# Design review: a minibinder against a DUF234 domain-containing protein

The target was a DUF234 domain-containing protein from Candidatus Hakubella thermalkaliphila.

Target sequence: MKRMVPANESRPEKSKKGLYEIVDHFLRFWFRFVHPYRGTLELGLADAVLEQRVRPAFDQFVSHAFEEGAREHVARLARAGELPFLPERIGGWWERGEEIDVVAVSDAEGTILIGECQWSVKAVGLDVLVDLKRKVQVLGAQERWPRVSYVLFAKAGFTPELRAAAPSEGVRFVEACALKRMEDCGLQ

Starting binder: MSEDEEAILVGLMVYKKYGKEGSKKAQIKALKKHYGTDDKELIERHLKLFSQVFFRVMDDILS

Modelled complex:
Amino acid sequence: MKRMVPANESRPEKSKKGLYEIVDHFLRFWFRFVHPYRGTLELGLADAVLEQRVRPAFDQFVSHAFEEGAREHVARLARAGELPFLPERIGGWWERGEEIDVVAVSDAEGTILIGECQWSVKAVGLDVLVDLKRKVQVLGAQERWPRVSYVLFAKAGFTPELRAAAPSEGVRFVEACALKRMEDCGLQ
Amino acid sequence: MSEDEEAILVGLMVYKKYGKEGSKKAQIKALKKHYGTDDKELIERHLKLFSQVFFRVMDDILS
């Protein structure tokens, strides 16, 4: 059986409380942009590293950080009792060429929360929700978790058409600025 | 904040995790653990490389 969250699960990182949570983003930046280029940086060529390595990849790095923040937000809501179920697992899902950014499941409650993160200057539209529902069908998630709900995370907000559809679709909206505020909840 | 929300998000995530809570000692400890070394001068030299990249990124994004 395929693990639902293999890319985000690491047994050494299961002890990510206290100090490890504090250094996690430092290590991500370090290993993405500093460690591979230490030799070049020691030669005093930091501007070349910025231009040739960082700038072309920075949007992708931020998008990945946004996805991690979104998963952490869902975990925070669960701990606060603000989700309609208690997830047993939180992460991402990839299978058969499909990828879902945020997945939270409870086998005991037959419930799944499925989410998508959009790090774009354009507001998230109804097409994103439609595509997410398509992925649910392709992956057969309703067969294992009949109760499906959705969450959308956006850098630039949500269109009026999507907001008008949300009450009938069981969709939660989270703007990127809400992630900034919620990061304080886990620090002290 | 209407300019570059990318800079704000990454800066806040990295800065909040390191600038407020992550002391230089915590960064040194994490790198010592990863590299399996007690050579503090080597690790601090690597932290200078981090600062060079990070500050250039922040300057570039916020300008």

All structures and binding effects described here were predicted by computation, and none was measured at the bench.

## 1. Glu5 to Leu, Tyr18 to Leu and Arg56 to Tyr

The first variant combined Glu5 to Leu, Tyr18 to Leu and Arg56 to Tyr, and it ranked lower than the starting binder, which served as the initial template. In that template, Glu5 in the N-terminal loop lay against target Lys155. Tyr18 in helix 1 rested on target Ile22, His25 and Phe26 and hydrogen-bonded to the Phe26 backbone, while Arg56 in helix 3 touched target Ala46 and formed a salt bridge with Asp47.

The variant could not be placed reliably on the target, so its contacts were unknown. A leucine side chain cannot make the tyrosine's hydrogen bond, and tyrosine lacks the arginine's charge. Either loss could have mattered, but the effects could not be separated. The template was kept.

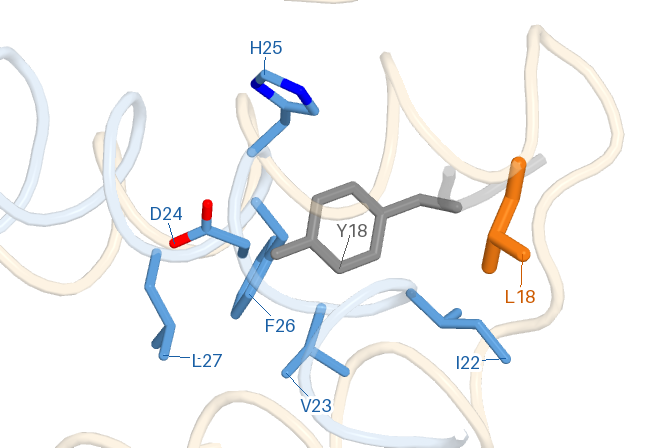
Tyr18 to Leu, overlaid on the template's pose near target Ile22, His25 and Phe26, with the old side chain in gray, the new one in orange and target residues in blue. Dashes in these pictures mark polar contacts in a single prediction; a bond that most other predictions lack is treated as absent in the text.

## 2. Gln52 to Trp

Substituting Gln52 to Trp in helix 3 was predicted to impair binding. The glutamine had only grazed target Leu41 and Ala46, and with tryptophan no dependable arrangement of the complex emerged. A bulky indole ring may have been hard to accommodate at this edge of the interface, although there were no new contacts to confirm that. The substitution was dropped.

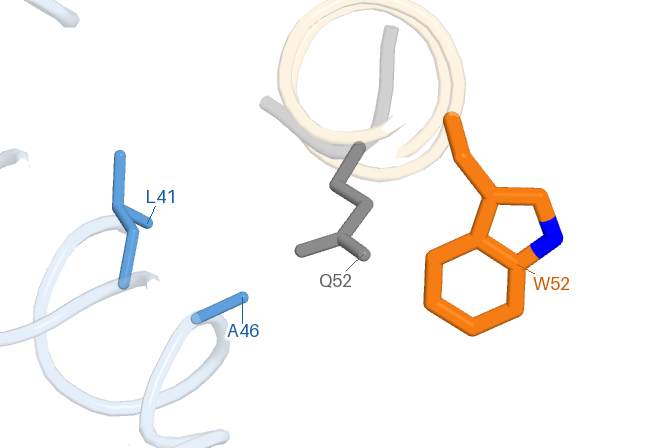
Gln52 to Trp, overlaid on the template's pose beside target Leu41 and Ala46.

## 3. Val10 to Ile

With Val10 to Ile, at the start of helix 1, the binder was predicted to bind far better. Valine had made no consistent contact with the target, whereas isoleucine packed against target His25, and the binder adopted a different pose.

Isoleucine keeps valine's branched, nonpolar character and extends it by one carbon. That extra reach plausibly let it settle against the histidine ring, though so large an effect may have owed as much to the new pose as to the contact itself. This variant became the template.

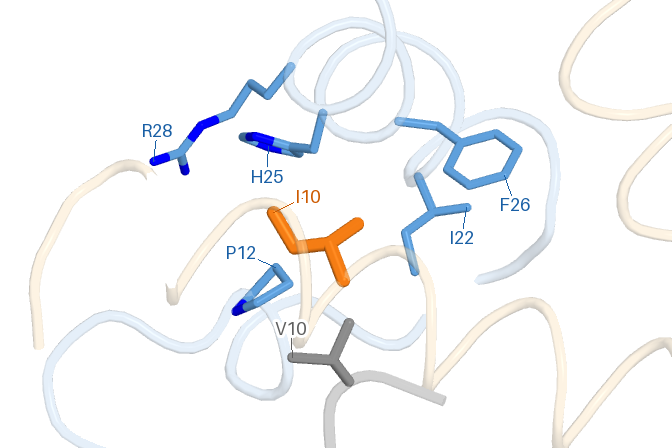
Val10 to Ile near target Ile22, His25 and Phe26, with the earlier binder superposed on the new pose.

## 4. Ala7 to Ser, His34 to Gln and Val57 to Ile

Together, Ala7 to Ser, His34 to Gln and Val57 to Ile made the design less likely to bind, by the model. In the loop, Ala7 had rested against target Arg28, while serine only brushed Trp119 and Lys155. In helix 2, His34 had touched target Leu27 and Phe31, of which glutamine kept only Phe31. In helix 3, Ile57 retained valine's contact with target Phe58 and added Phe29, Leu50 and Val54.

The pose shifted. Binder Leu31 and Tyr35 gained contacts, but binder Asp4 lost its salt bridge to target Arg32 and its packing against Phe33 and Ala57. The losses in the loop and at position 34 may have outweighed the gains, though no single substitution could be blamed. The template was unchanged.

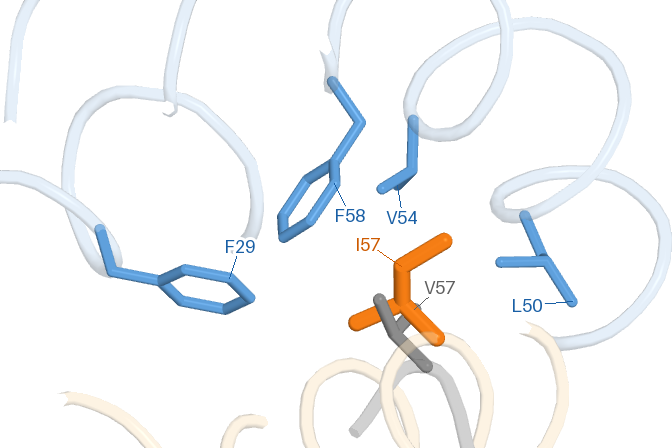
Val57 to Ile among target Phe29, Leu50, Val54 and Phe58, with the earlier binder superposed on the new pose.

## 5. Gly11 to Pro, Ala26 to Phe and Ile61 to Tyr

The variant carrying Gly11 to Pro, Ala26 to Phe and Ile61 to Tyr ranked higher. Gly11 had scarcely reached target Phe26, whereas proline lay against both His25 and Phe26. Proline is often tolerated in the first turn of a helix, where this one sat, and its ring offers nonpolar surface. In helix 2, Ala26 had touched only target Phe26, and the new phenylalanine also covered target Leu19, Ile22, Val23 and Leu187. In helix 3, Tyr61 kept target Phe58 but gave up isoleucine's contacts with Phe61 and Met182.

As the pose shifted, binder Glu5 gained target Trp119 and Lys155, binder Ile8 gained Ala65, and binder Asp4 left Arg32, Phe33 and Ala57. Fuller coverage of the target's nonpolar surface was a plausible reason for the gain, but the credit belonged to the set. All three substitutions entered the template.

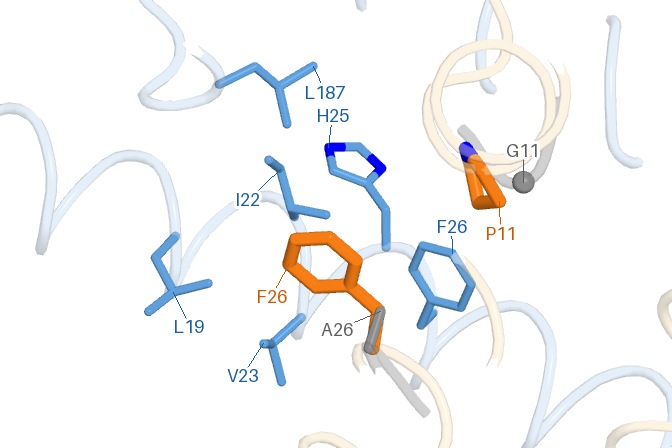
Ala26 to Phe and Gly11 to Pro beside target Leu19, Ile22, Val23, His25, Phe26 and Leu187, with the earlier binder superposed on the new pose.

## 6. Phe26 to Ile and His46 to Asn

Changing binder Phe26 to Ile and His46 to Asn left predicted binding about the same. Isoleucine no longer reached target Leu19 but held Ile22, Val23, Phe26 and Leu187. In helix 3, Asn46 lay against target Trp30 as histidine had. Binder Ala30 lost touch with target Phe26. Most of the packing survived, which suggested that position 26 did not strictly need an aromatic ring. Neither substitution was adopted.

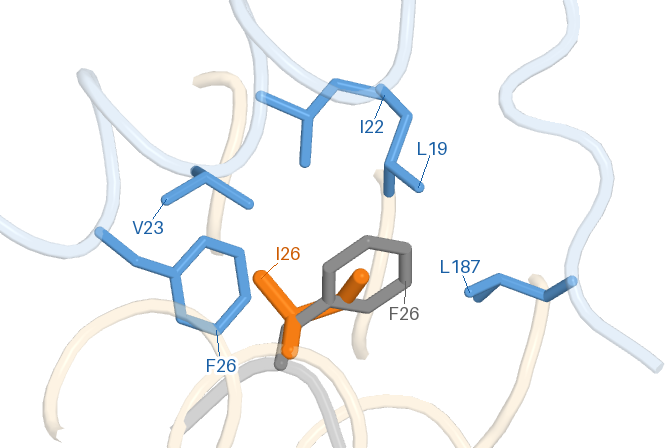
Binder Phe26 to Ile, with target Leu19, Ile22, Val23, Phe26 and Leu187.

## 7. Gln27 to Glu

Gln27 to Glu, in helix 2, ranked about level with the template. Both side chains leaned on target Phe26. Elsewhere, binder Ser23 picked up that same ring, and binder Met58 moved from target Phe29 to Phe58. Glutamate has nearly the shape of glutamine, and this contact seemed indifferent to the added charge. The template retained Gln27.

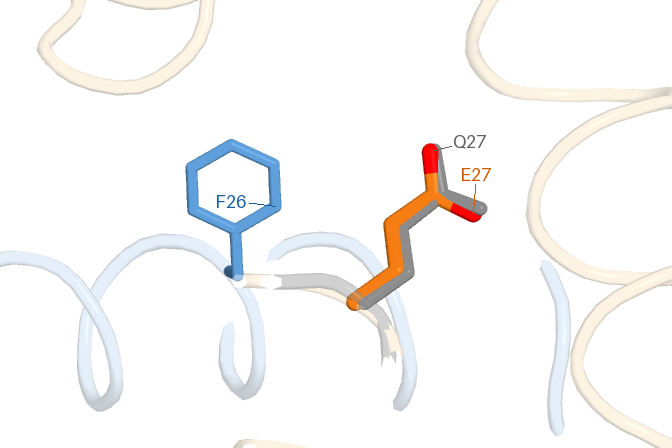
Gln27 to Glu next to target Phe26.

## 8. Ile8 to Lys, Arg45 to Glu and Phe50 to Ile

The combination of Ile8 to Lys, Arg45 to Glu and Phe50 to Ile was predicted to bind far worse. Ile8, in the loop, had nestled among target Ala65, Phe66, Trp119 and Leu179, with its backbone hydrogen-bonded to Arg181. Lysine kept only Ala65 of these and lay instead along Glu68 and Glu72. In helix 3, Arg45 had formed a salt bridge with target Glu42, whereas glutamate, carrying the same charge as that partner, made no lasting contact. Phe50 had packed against target Phe26, Phe29 and Trp30, but isoleucine reached only Trp30 and Val34.

The pose shifted too, and binder Glu5 and Leu9 lost contacts. Each substitution removed a chemically well-matched interaction, so any or all could have contributed. The variant was set aside.

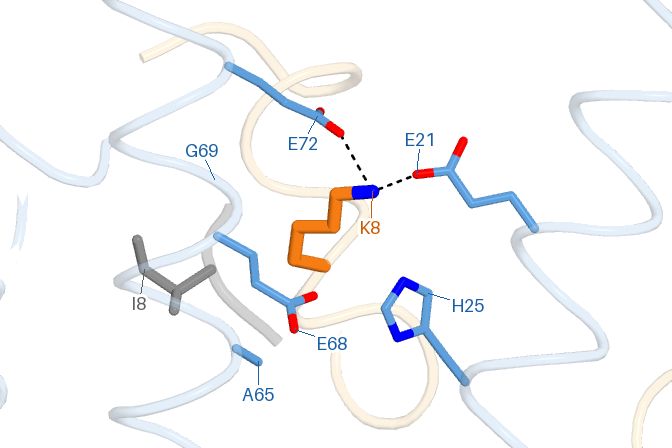
Ile8 to Lys near target Ala65, Glu68 and Glu72, with the earlier binder superposed on the new pose.

## 9. Ile10 to Tyr

Ile10 to Tyr gave a design that was less likely to bind, by the model. In the template, this helix 1 isoleucine fitted among target Ile22, His25, Arg181 and Met182. Tyrosine kept His25 but exchanged the others for Glu21 and Lys180, hydrogen-bonding to the latter. The backbone hydrogen bond from binder Ile8 to target Arg181 also disappeared. The long, polar-tipped ring apparently fitted less well than a compact aliphatic group, and its new hydrogen bond did not compensate. Ile10 stayed.

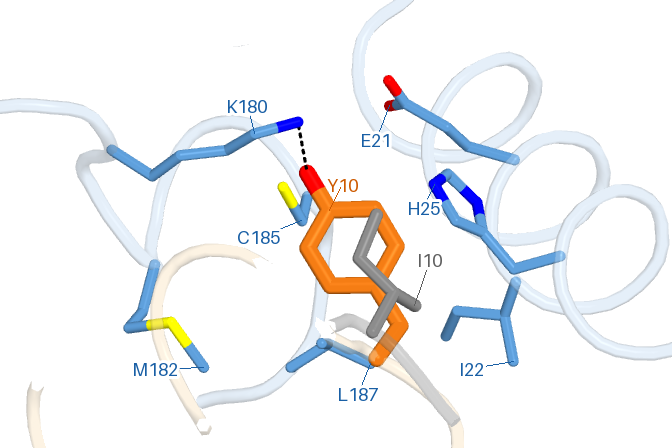
Ile10 to Tyr among target Glu21, Ile22, His25, Lys180 and Met182.

## 10. Ala30 to Ser

Ala30 to Ser, in helix 2, made no appreciable difference to predicted binding. Serine sat against target Phe26 and Leu27 just as alanine had, presumably because it is nearly as small. Binder Lys33 lost its packing against target Leu27, and binder Tyr35 its hydrogen bond to Arg38, at no evident cost. Alanine remained in the template.

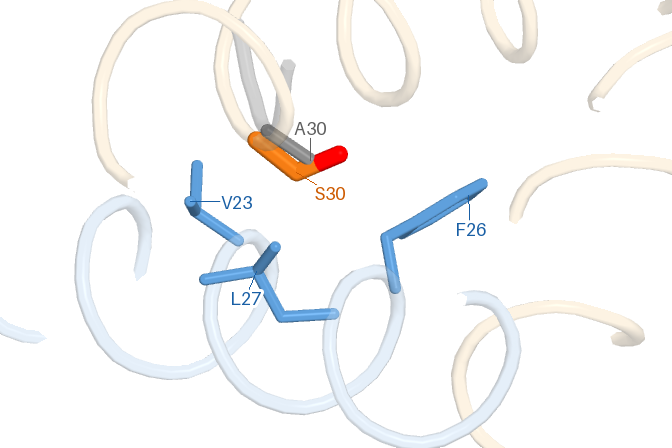
Ala30 to Ser beside target Val23, Phe26 and Leu27.

## 11. Ile8 to Arg and Phe26 to Leu

A variant with binder Ile8 to Arg and Phe26 to Leu ranked lower. Arginine abandoned the nonpolar site around target Phe66, Trp119 and Leu179 and formed salt bridges with Glu21 and Glu72. Leu26 touched only target Ile22 and Phe26, losing Leu19, Val23 and Leu187. The pose shifted, bringing binder Met1 onto target Phe66, Gly69 and His73, while binder Glu5 and Leu9 lost contacts.

The new salt bridges seemed a poor exchange for the lost packing. As with lysine, a charge at position 8 accompanied displaced loop contacts, though neither variant tested it alone. The template was retained.

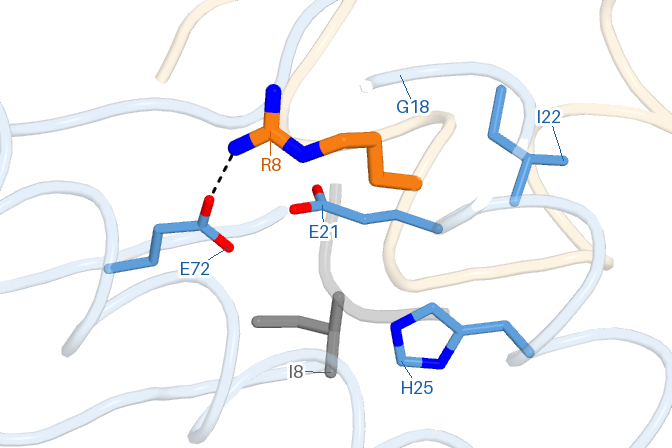
Ile8 to Arg near target Glu21, His25 and Glu72, with the earlier binder superposed on the new pose.

## 12. Asp4 to Asn

After Asp4 to Asn, the design was predicted to bind about as well as before. This loop residue kept its contact with target Ala176, and the amide added a hydrogen bond to the backbone of Lys155. Such a bond near a chain end may gain little over hydrogen bonding to water. The substitution was not carried forward.

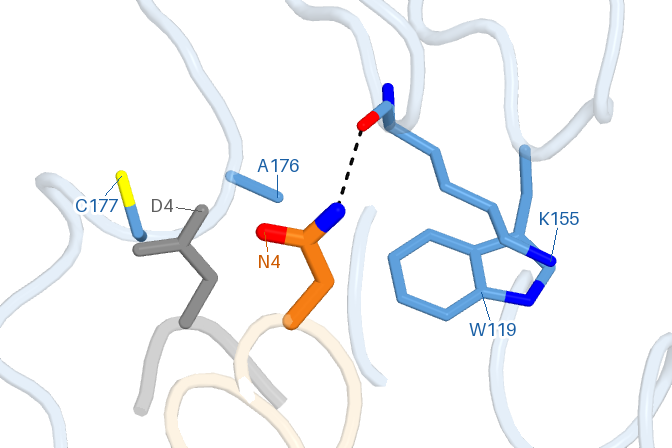
Asp4 to Asn, with target Trp119, Lys155 and Ala176.

## 13. Val57 to Tyr

Val57 to Tyr, in helix 3, was predicted to impair binding. Valine had lain against target Phe29 and Phe58. Tyrosine kept Phe58 and reached Leu50 and Val54, but lost Phe29, as did neighbouring binder Met58. Binder Arg56 moved from target Leu50 to Ala46, and the hydrogen bond between binder Tyr35 and target Arg38 was lost. The ring was probably too long or too polar for the space beside Phe29. The template kept valine.

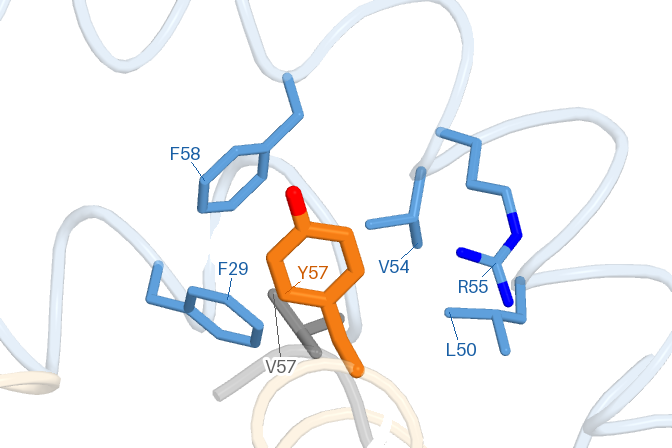
Val57 to Tyr among target Phe29, Leu50, Val54 and Phe58.

## 14. Val14 to Arg

With Val14 to Arg, in helix 1, the design was far less likely to bind, by the model. Valine had packed against target Phe26, whereas arginine only skimmed that ring and Asp24. The pose shifted, binder Ile8 lost its backbone hydrogen bond to target Arg181, and binder Leu9 came away from Phe58 and Phe61. New contacts from binder Leu31 and Met58 did not offset this. A long, charged side chain in place of a small nonpolar one likely unseated the adjacent loop. The substitution was discarded.

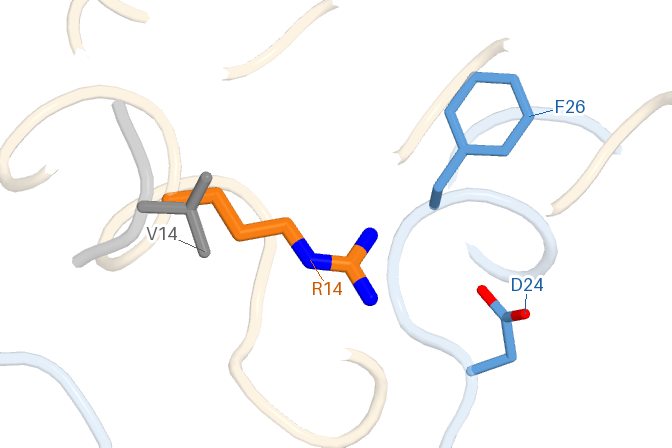
Val14 to Arg beside target Asp24 and Phe26, with the earlier binder superposed on the new pose.

## 15. Met13 to Leu and Val57 to Ile

Pairing Met13 to Leu with Val57 to Ile was predicted to improve binding. Leu13, in helix 1, preserved methionine's contact with target Met182. Ile57 held target Phe29 and Phe58 while adding Val54 and Arg55, and binder Met58 also gained Phe58. Binder Glu5 lost target Trp119 and its salt bridge with Lys155, so those contacts appeared dispensable.

Unlike tyrosine, isoleucine extended the packing without giving up Phe29, which may have explained the gain. It had also appeared in the lower-ranking fourth variant, however, and was never tested alone, so Leu13 may have contributed. Both substitutions joined the template.

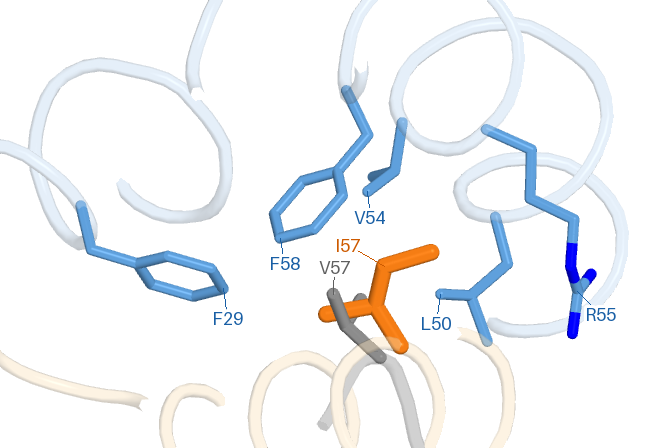
Val57 to Ile among target Phe29, Val54, Arg55 and Phe58.

## 16. Ala7 to Ser, Phe26 to Ile and Met58 to Phe

Binder Ala7 to Ser, Phe26 to Ile and Met58 to Phe together left the ranking essentially unchanged. Ala7 had made only glancing contact with target Arg181, while serine hydrogen-bonded to the backbone of Ala176. Ile26 traded target Leu19 for Leu187, and binder Phe58 touched target Phe29 and Phe58 as methionine had.

Elsewhere, binder Glu5, Leu9 and Val14 gained packing, and binder Arg56 moved clear of the like-charged target Arg55. Binder Ala30 lost target Phe26, and Tyr61 lost a hydrogen bond to target Trp119. These changes may have cancelled out, and the template stood.

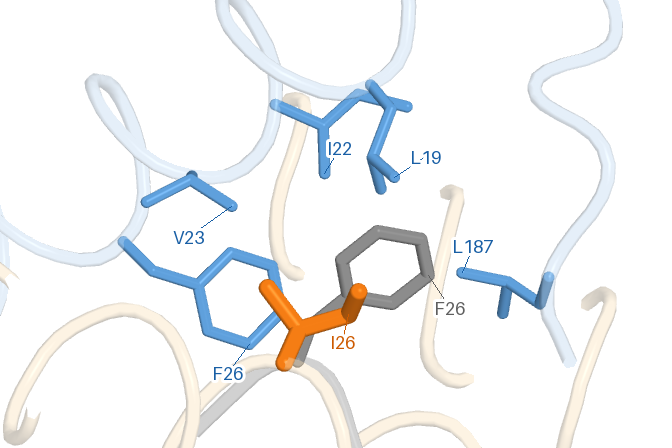
Binder Phe26 to Ile near target Leu19, Ile22, Val23, Phe26 and Leu187.

## The resulting design and the target's preferences

The best design was variant 15, which was predicted to bind far better than the starting binder and had a confidently modelled interface. It carried Val10 to Ile, Gly11 to Pro, Met13 to Leu, Ala26 to Phe, Val57 to Ile and Ile61 to Tyr.

Final binder: MSEDEEAILIPLLVYKKYGKEGSKKFQIKALKKHYGTDDKELIERHLKLFSQVFFRIMDDYLS

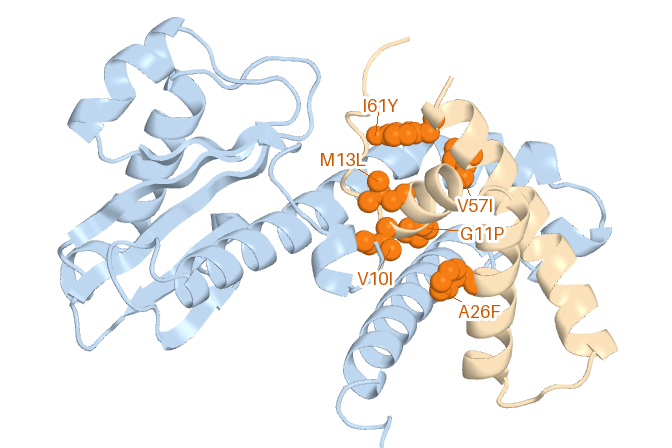
The whole final complex, with the target in pale blue, the binder in pale orange and side chains that differ from the start as orange spheres.

The predictions favored nonpolar side chains of well-matched size. In the binder's loop and first helix, that meant Ile8 against target Phe66, Trp119 and Leu179, Ile10 against His25 and Met182, and Pro11 and Val14 against Phe26. Single substitutions made the evidence clearest at positions 10 and 14. At binder position 26, either phenylalanine or isoleucine served to cover target Ile22, Val23 and Phe26.

In helix 3, the favored design placed Phe50 on target Phe26, Phe29 and Trp30, with a branched aliphatic residue at position 57 spanning target Phe29 and Phe58. Binder Arg45, Arg56 and Asp60 paired with target Glu42, Asp47 and Arg55, respectively, although none of these salt bridges was tested alone.

Conservative polar substitutions at binder positions 4, 27 and 30 were tolerated without benefit. The predictions disfavored tyrosine at 10 or 57, tryptophan at 52 and especially arginine at 14, as well as the combinations that put a positive charge at 8. In general, they favored preserving the nonpolar packing over exchanging it for a new hydrogen bond or salt bridge.